Interviewer: The target is an ACT domain-containing protein, with this sequence: MNLVKMVLLQVTVKTLKKGFLINVLLEKNSPGMLVSVLEAFEELGLDVLDARVSCEDSFQLEAVGRESHKNDSVDAQVVKQAVLQAIKKED

The starting nanobody is: QVQLQESGGGLVQAGGSLRLSCAVSGITVSRYIMYWYRQAPGKQRELVAIILRSGSTIYADSAKGRFTISRDNTKNTVYLQMDNLKPEDTAVYYCNAYTSSGNYWGQGTQVTVSS

A model of the two together, with the target as the first chain:
């Protein structure tokens, strides 16, 4: 059995008391990746309170997002799926 | 007060299509994020599709390319069009609204896909 070289994509979303800690690691980077992820946050009604981004050979993002003043709620699974879709759209 | 009523489930052959409806009262669907979930026997409930307040949509990998969530704001109704159905799509499908006032679920509608 041959080991296939994998492109690492990891998205984790941790629920905080008032928001989410979002971590993204993708072994490659493409134009528009950060914008697409930020657009996903906006569509979910998340305010980004803090973010660290590296966009060189790989795309790495650590962000803290908080639900803005709200009619509805999202959970961590939903945030994760939105981020995954945004990344795959740019891939 | 908030009520969600699913309909449109049934028995369908593999490769077939069904359209599920979720009639909503007590909230205006265009002002809330609306969800479809499903639960197969012996499995945990899983996300299928989301329609955001803007109308943008998000899909689980299992649904992408085959299912379409939509809404009709004049009928206050959310839909799930399911095409190219497979036996593994057999489940009870639930409409959901997760709001600051509560987490509301419909009663579910059974979808059974035979080979």
């Amino acid at each position: 059995m041959n080991l296939v070289k994998m492109v690492l994509l990891q998205v984790t979303v941790k629920t905080l008391k008032k928001g989410f800690l979002i971590n993204v690691l993708l072994e490659k980077n493409s134009p528009g990746m950060l914008v697409s992820v930020l657009e996903a946050f906006e569509e979910l009604g998340l305010d980004v309170l803090d973010a660290r981004v590296s966009c060189e050979d790989s795309f790495q993002l650590e962000a803290v997002g908080r639900e803005s003043h709200k009619n509805d709620s999202v959970d961590a699974q939903v945030v994760k799926q939105a981020v995954l879709q945004a990344i795959k759209k740019e891939d | 007060q908030v009520q969600l009523q699913e309909s449109g489930g049934g028995l369908v052959q593999a490769g077939g299509s069904l359209r599920l409806s979720c009639a909503v009262s007590g909230i205006t669907v265009s002002r809330y994020i609306m969800y479809w979930y499903r639960q197969a026997p012996g499995k945990q409930r899983e996300l299928v599709a989301i329609i955001l307040r803007s109308g943008s949509t998000i899909y689980a990998d299992s649904a992408k390319g085959r299912f379409t969530i939509s809404r009709d704001n004049t009928k206050n109704t959310v839909y799930l069009q399911m095409d190219n159905l497979k036996p593994e799509d057999t489940a009870v499908y639930y409409c959901n609204a997760y709001t600051s006032s509560g987490n509301y679920w419909g009663q579910g509608t059974q979808v059974t896909v035979s080979s």

Designer: Every structure and outcome here is predicted, and none is measured.

Interviewer: How does the Y98F variant fare against the starting design, our parent?

Designer: It fares far worse in the predictions. Binder Y98, in CDR3, rests against target S73 and V74 and shares a backbone hydrogen bond with S73. Phenylalanine lacks only the hydroxyl, yet no reliable complex emerges, which those contacts don't explain.

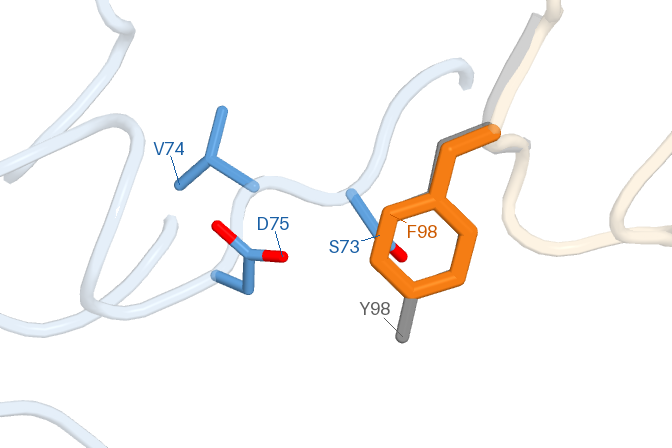
Y98F is shown with the old side chain gray, the new one orange, and target S73, V74 and D75 blue. Here and below, any dashes link polar atoms that lie close in one sampled model; only those that persist from model to model count as bonds in the text.

Interviewer: True or false: I58E would outperform the parent.

Designer: False, it is predicted to fall far short. Binder I58, in CDR2, lies against Q81, A82 and Q85 on a target helix. Glutamate leaves the docking uncertain, plausibly because burying a charge there is costly.

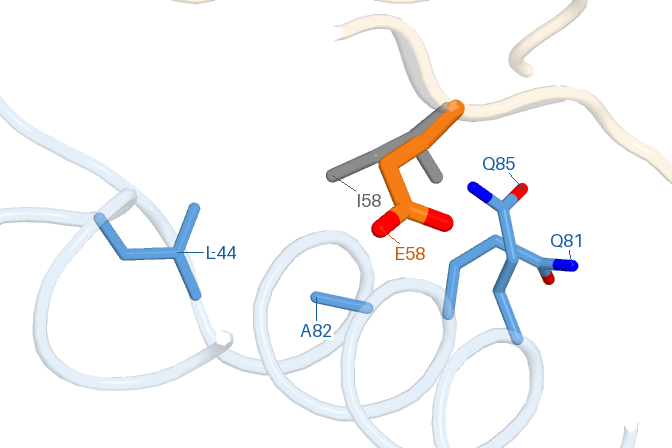
I58E is overlaid on the parent's pose beside target L44, Q81, A82 and Q85.

Interviewer: Is binding lost with S100D?

Designer: Yes, predicted binding declines sharply. Binder S100, in CDR3, pairs backbone to backbone with target N71, while the aspartate variant has no dependable placement. That bond needs no particular side chain, so the cause is unclear.

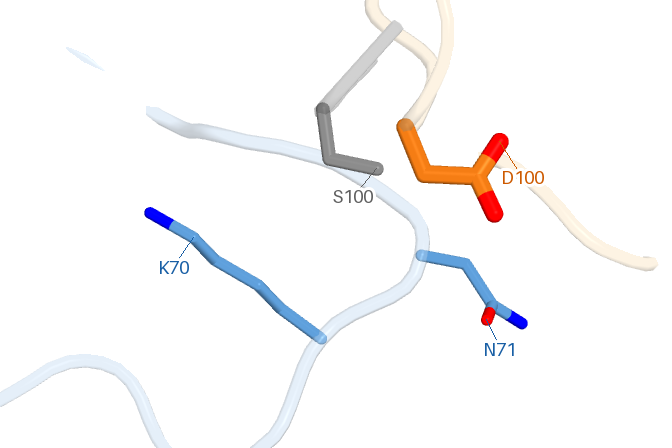
S100D is overlaid on the parent's pose near target K70 and N71.

Interviewer: Would I58L bind less well than the parent?

Designer: Yes, far less well, as modelled. Leucine is hydrophobic too, but isoleucine's fit against the target helix gives way to an uncertain arrangement. The position of the branch may matter.

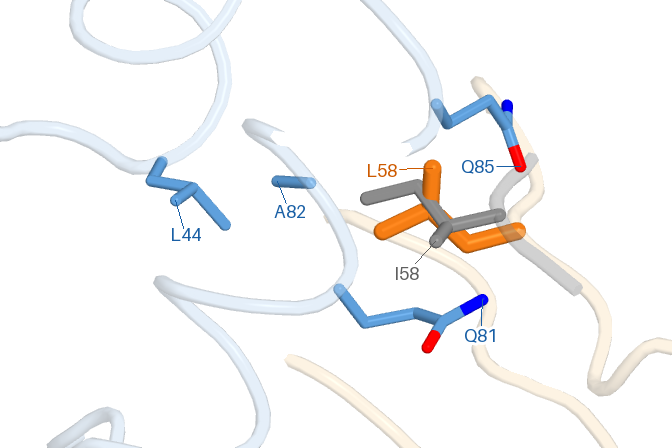
I58L appears with target L44, Q81, A82 and Q85.

Interviewer: Should I prioritize I33F when choosing binders to make?

Designer: No, expected binding falls steeply. Binder I33, in CDR1, touches target D72 and hydrogen bonds to it through the backbone. Phenylalanine yields no convincing complex, perhaps because its ring is the wrong shape for this spot.

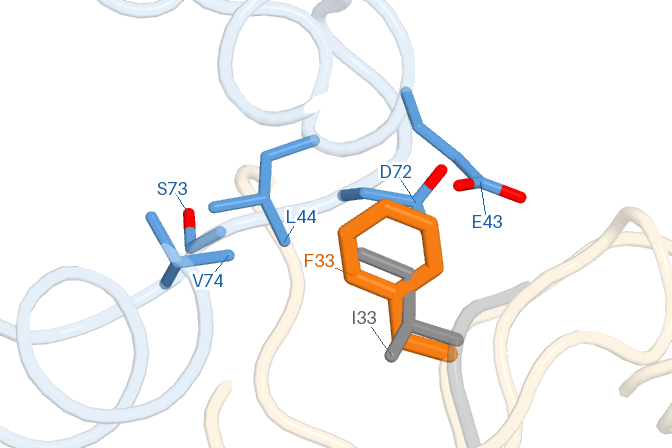
I33F appears with target E43, L44, D72, S73 and V74.

Interviewer: How does Y98E change affinity?

Designer: It is predicted to lower it greatly. Tyrosine lies along target S73 and V74, whereas glutamate leaves the binder without a clear position. Repulsion from nearby target D75 could contribute.

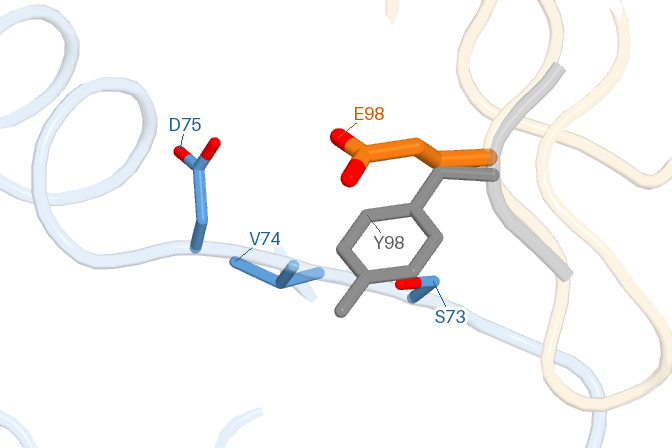
Y98E is drawn beside target S73, V74 and D75.

Interviewer: Briefly, how does I58Q compare with the parent?

Designer: It fares far worse computationally, with no trustworthy docking. A flexible, polar glutamine presumably cannot reproduce isoleucine's compact fit against target Q81, A82 and Q85.

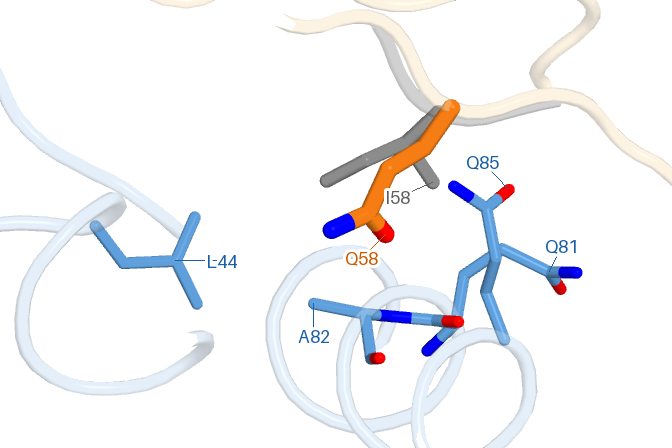
I58Q is superimposed on the parent's pose beside target L44, Q81, A82 and Q85.

Interviewer: True or false: Y32N would bind better than the parent.

Designer: False, it is expected to bind much worse. Binder Y32, in CDR1, leans on target N71 and D72. With asparagine the complex is uncertain, suggesting that this target loop needs the ring's broad surface.

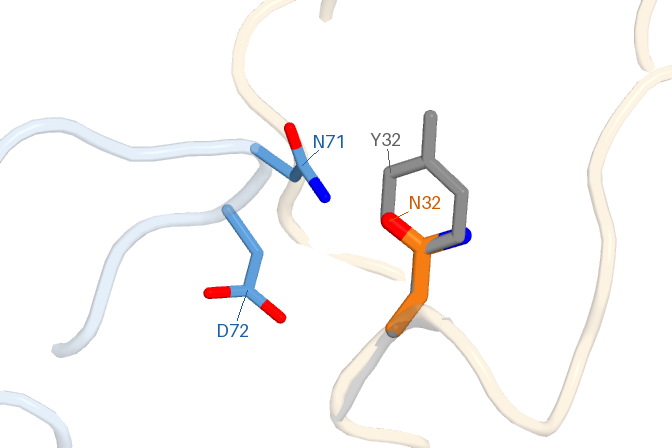
Y32N is superimposed on the parent's pose near target N71 and D72.

Interviewer: Does Y98H cost any binding?

Designer: No, predicted binding is roughly preserved, and the parent stays. Histidine keeps the backbone bond and packing with target S73 but leaves V74, while binder Y35 loses its hydrogen bond to the S73 backbone. A polar ring seems acceptable here.

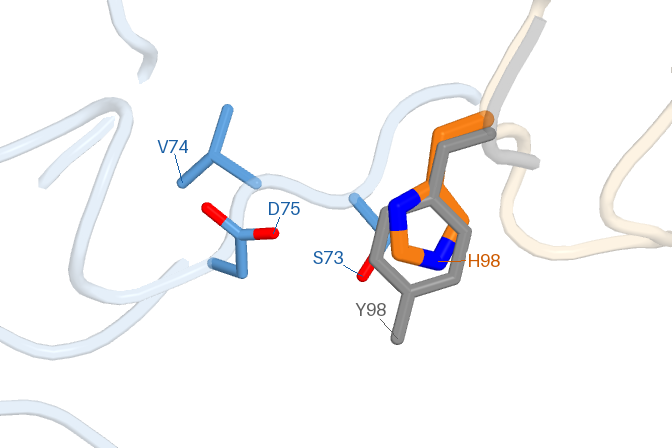
Y98H appears with target S73, V74 and D75.

Interviewer: Would R53H bind less well?

Designer: Yes, much less well, by prediction. Binder R53, in CDR2, forms a salt bridge with target D72. Histidine is shorter and mostly neutral, which may be why no credible binding geometry emerges.

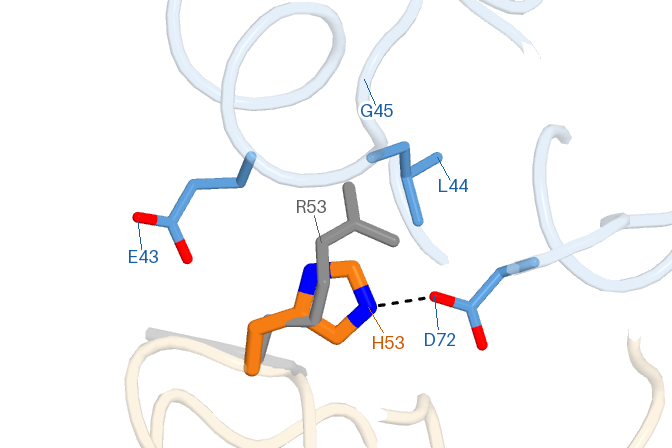
R53H is drawn with target E43, L44, G45 and D72.

Interviewer: Does Y59E deserve priority?

Designer: No, computed binding falls. The backbone of binder Y59, in CDR2, hydrogen bonds to target Q81 and Q85. Glutamate keeps only the Q85 bond, possibly reflecting a shift along the helix, though that may not explain the decline.

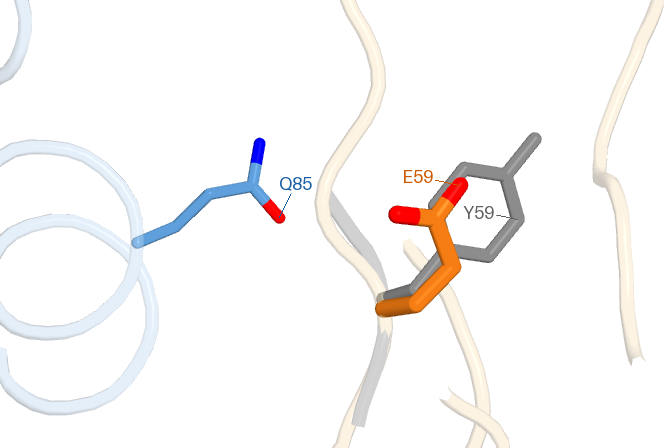
Y59E appears beside target Q85.

Interviewer: What does R53G do to affinity?

Designer: It lowers predicted affinity sharply. Glycine removes the side chain that reaches target D72, and the binder's placement becomes unreliable. Together with histidine, this suggests a need for length and positive charge.

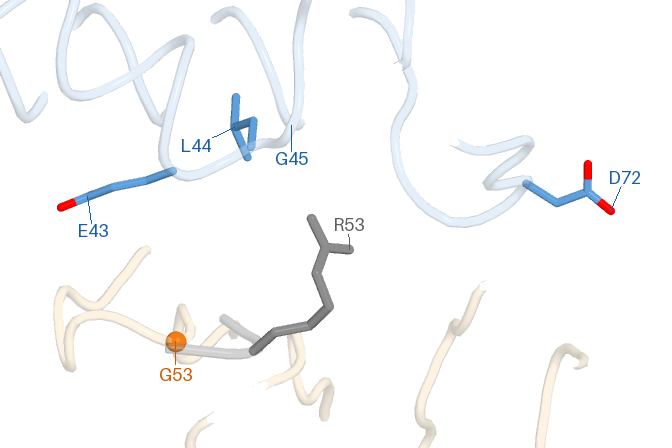
R53G is shown with target E43, L44, G45 and D72.

Interviewer: How does S56P fare against the parent?

Designer: Far worse, as modelled. Binder S56, in CDR2, hydrogen bonds to target E43. Proline has no hydroxyl and constrains the backbone, and either could account for the lack of a well-defined complex.

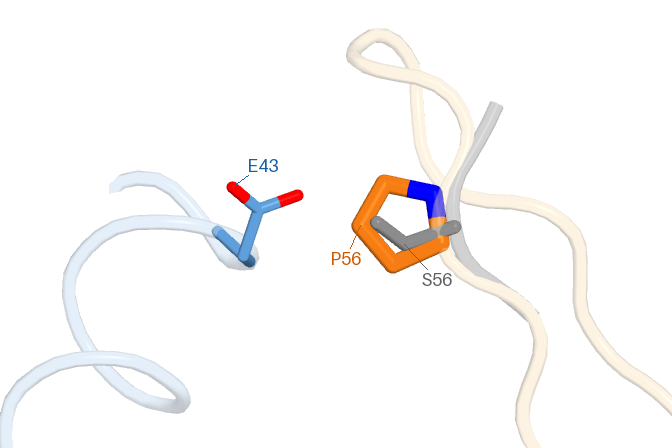
S56P is laid onto the parent's pose beside target E43.

Interviewer: True or false: R31N would outperform the parent.

Designer: False, the two are predicted to roughly tie, so the parent is kept. At this binder CDR1 position, arginine and asparagine both only graze target N71 and D72, which probably explains the tolerance.

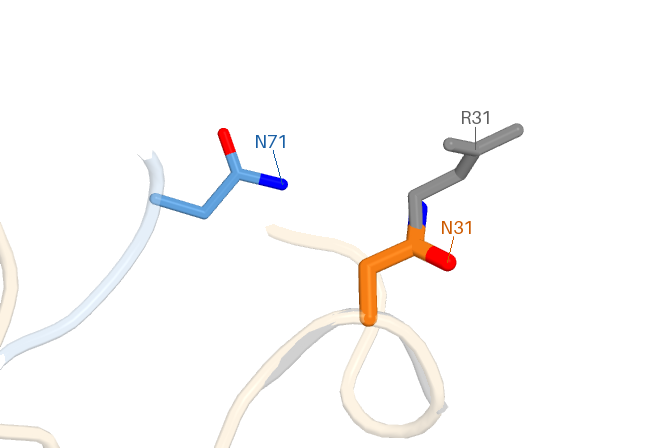
R31N appears near target N71.

Interviewer: Is binding lost with I33V?

Designer: Yes, modelled binding declines steeply. Isoleucine contacts target D72, and trimming one carbon leaves the docking in doubt. Since the larger phenylalanine also fares poorly, the site appears to demand a close fit.

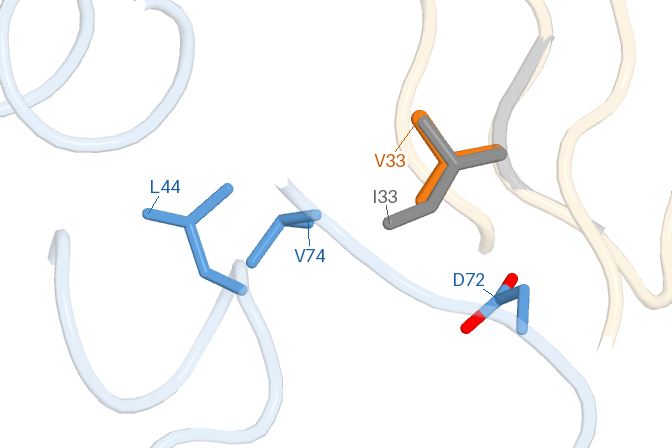
I33V is laid onto the parent's pose with target L44, D72 and V74.

Interviewer: Would Y98K bind less well than the parent?

Designer: No, it is predicted to bind far better, and it becomes the parent. Lysine retains the backbone bond with target S73 while giving up tyrosine's packing against S73 and V74, so the contacts alone don't explain the gain. Attraction to nearby target D75 is plausible. It would fit a polar, acidic site that accepts tyrosine and histidine but disfavors phenylalanine and glutamate.

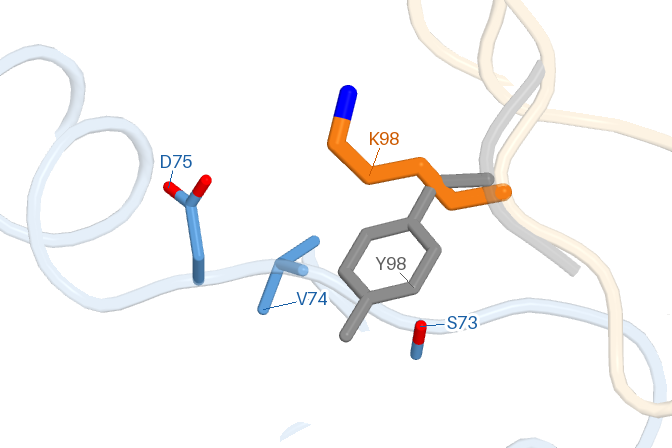
Y98K is drawn with target S73, V74 and D75.

Interviewer: Should I prioritize adding Y35R?

Designer: Yes, predicted binding rises, making Y98K+Y35R the parent. In the binder's CDR1, arginine keeps tyrosine's hydrogen bond to the target S73 backbone and its contact with V78. It adds a salt bridge with target D75, a likely source of the gain.

The neighbors also rearrange. Binder R31 gains a backbone bond to target N71, and binder I33 switches its backbone bond from target D72 to S73, which it now also rests against. Target D72 loses its contact with binder Y32 and its salt bridge with binder R53, so that particular pairing appears dispensable.

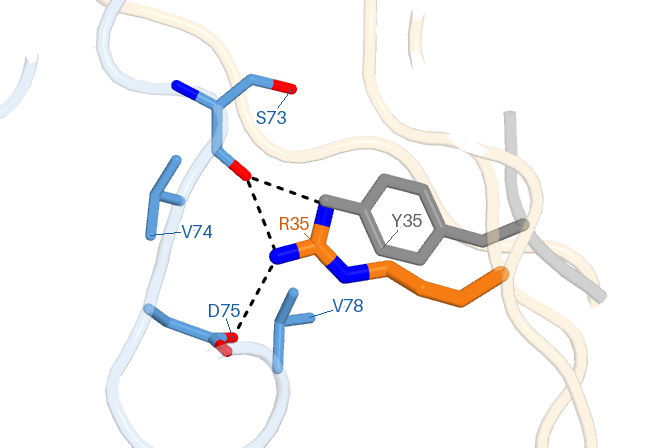
Y35R appears with target S73, V74, D75 and V78.

Interviewer: How does adding L52F change affinity?

Designer: It lowers expected affinity greatly, so the mutation is dropped. At this binder CDR2 position, both leucine and phenylalanine sit against target E43 and L44. Elsewhere, binder R31 and I33 lose their new contacts with target N71 and S73, binder Y32 and I33 return to target D72, and binder R53 gains a hydrogen bond to the target E43 backbone. The bulkier ring may push the binder into a poorer alignment.

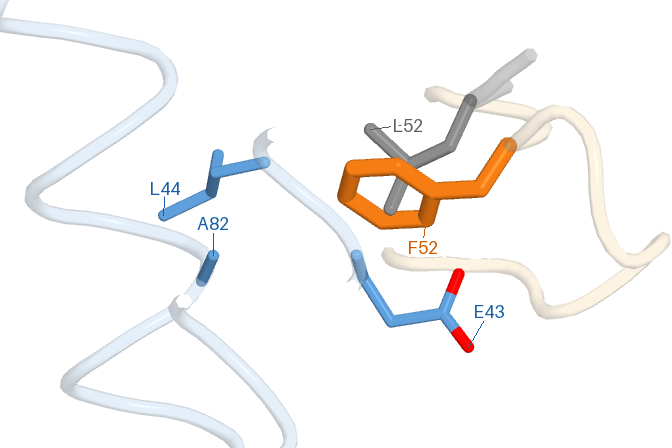
L52F is shown beside target E43, L44 and A82.

Interviewer: Which design is best overall?

Designer: Y98K+Y35R, which has a confidently modelled interface and is predicted to bind far better than the start. Its sequence is: QVQLQESGGGLVQAGGSLRLSCAVSGITVSRYIMRWYRQAPGKQRELVAIILRSGSTIYADSAKGRFTISRDNTKNTVYLQMDNLKPEDTAVYYCNAKTSSGNYWGQGTQVTVSS

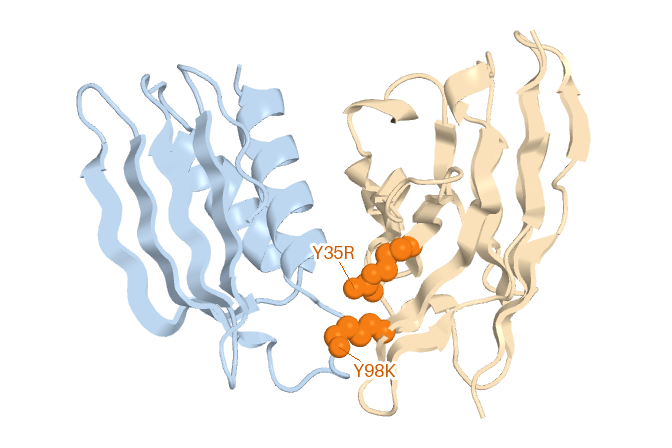
The whole final complex shows the target in pale blue and the binder in pale orange, with the Y98K+Y35R side chains as orange spheres.

Interviewer: What does this target want from a binder?

Designer: The predictions favor long, positive side chains near target D75, with binder R35 forming a salt bridge and K98 lying against it. Along the same target loop, N71 and S73 hydrogen bond to the binder backbone at positions 31, 33, 98 and 100. Arginine is also favored at binder 53, which in the final design reaches target E67, N71 and the L44 backbone.

For packing, they favor the binder's original shapes: isoleucine at 33 and 58, leucine at 52 and tyrosine at 32. Around these, the small hydroxyl side chains of binder S54 and S56 bond to target E43, and binder D61 pairs with target K88, though positions 54 and 61 are untested.

They argue against acidic residues at binder 58, 59, 98 and 100, phenylalanine at 33, 52 and 98, proline at 56, and shorter side chains at 32 and 53. Even mild-looking mutations such as I33V and I58L carry a large predicted cost.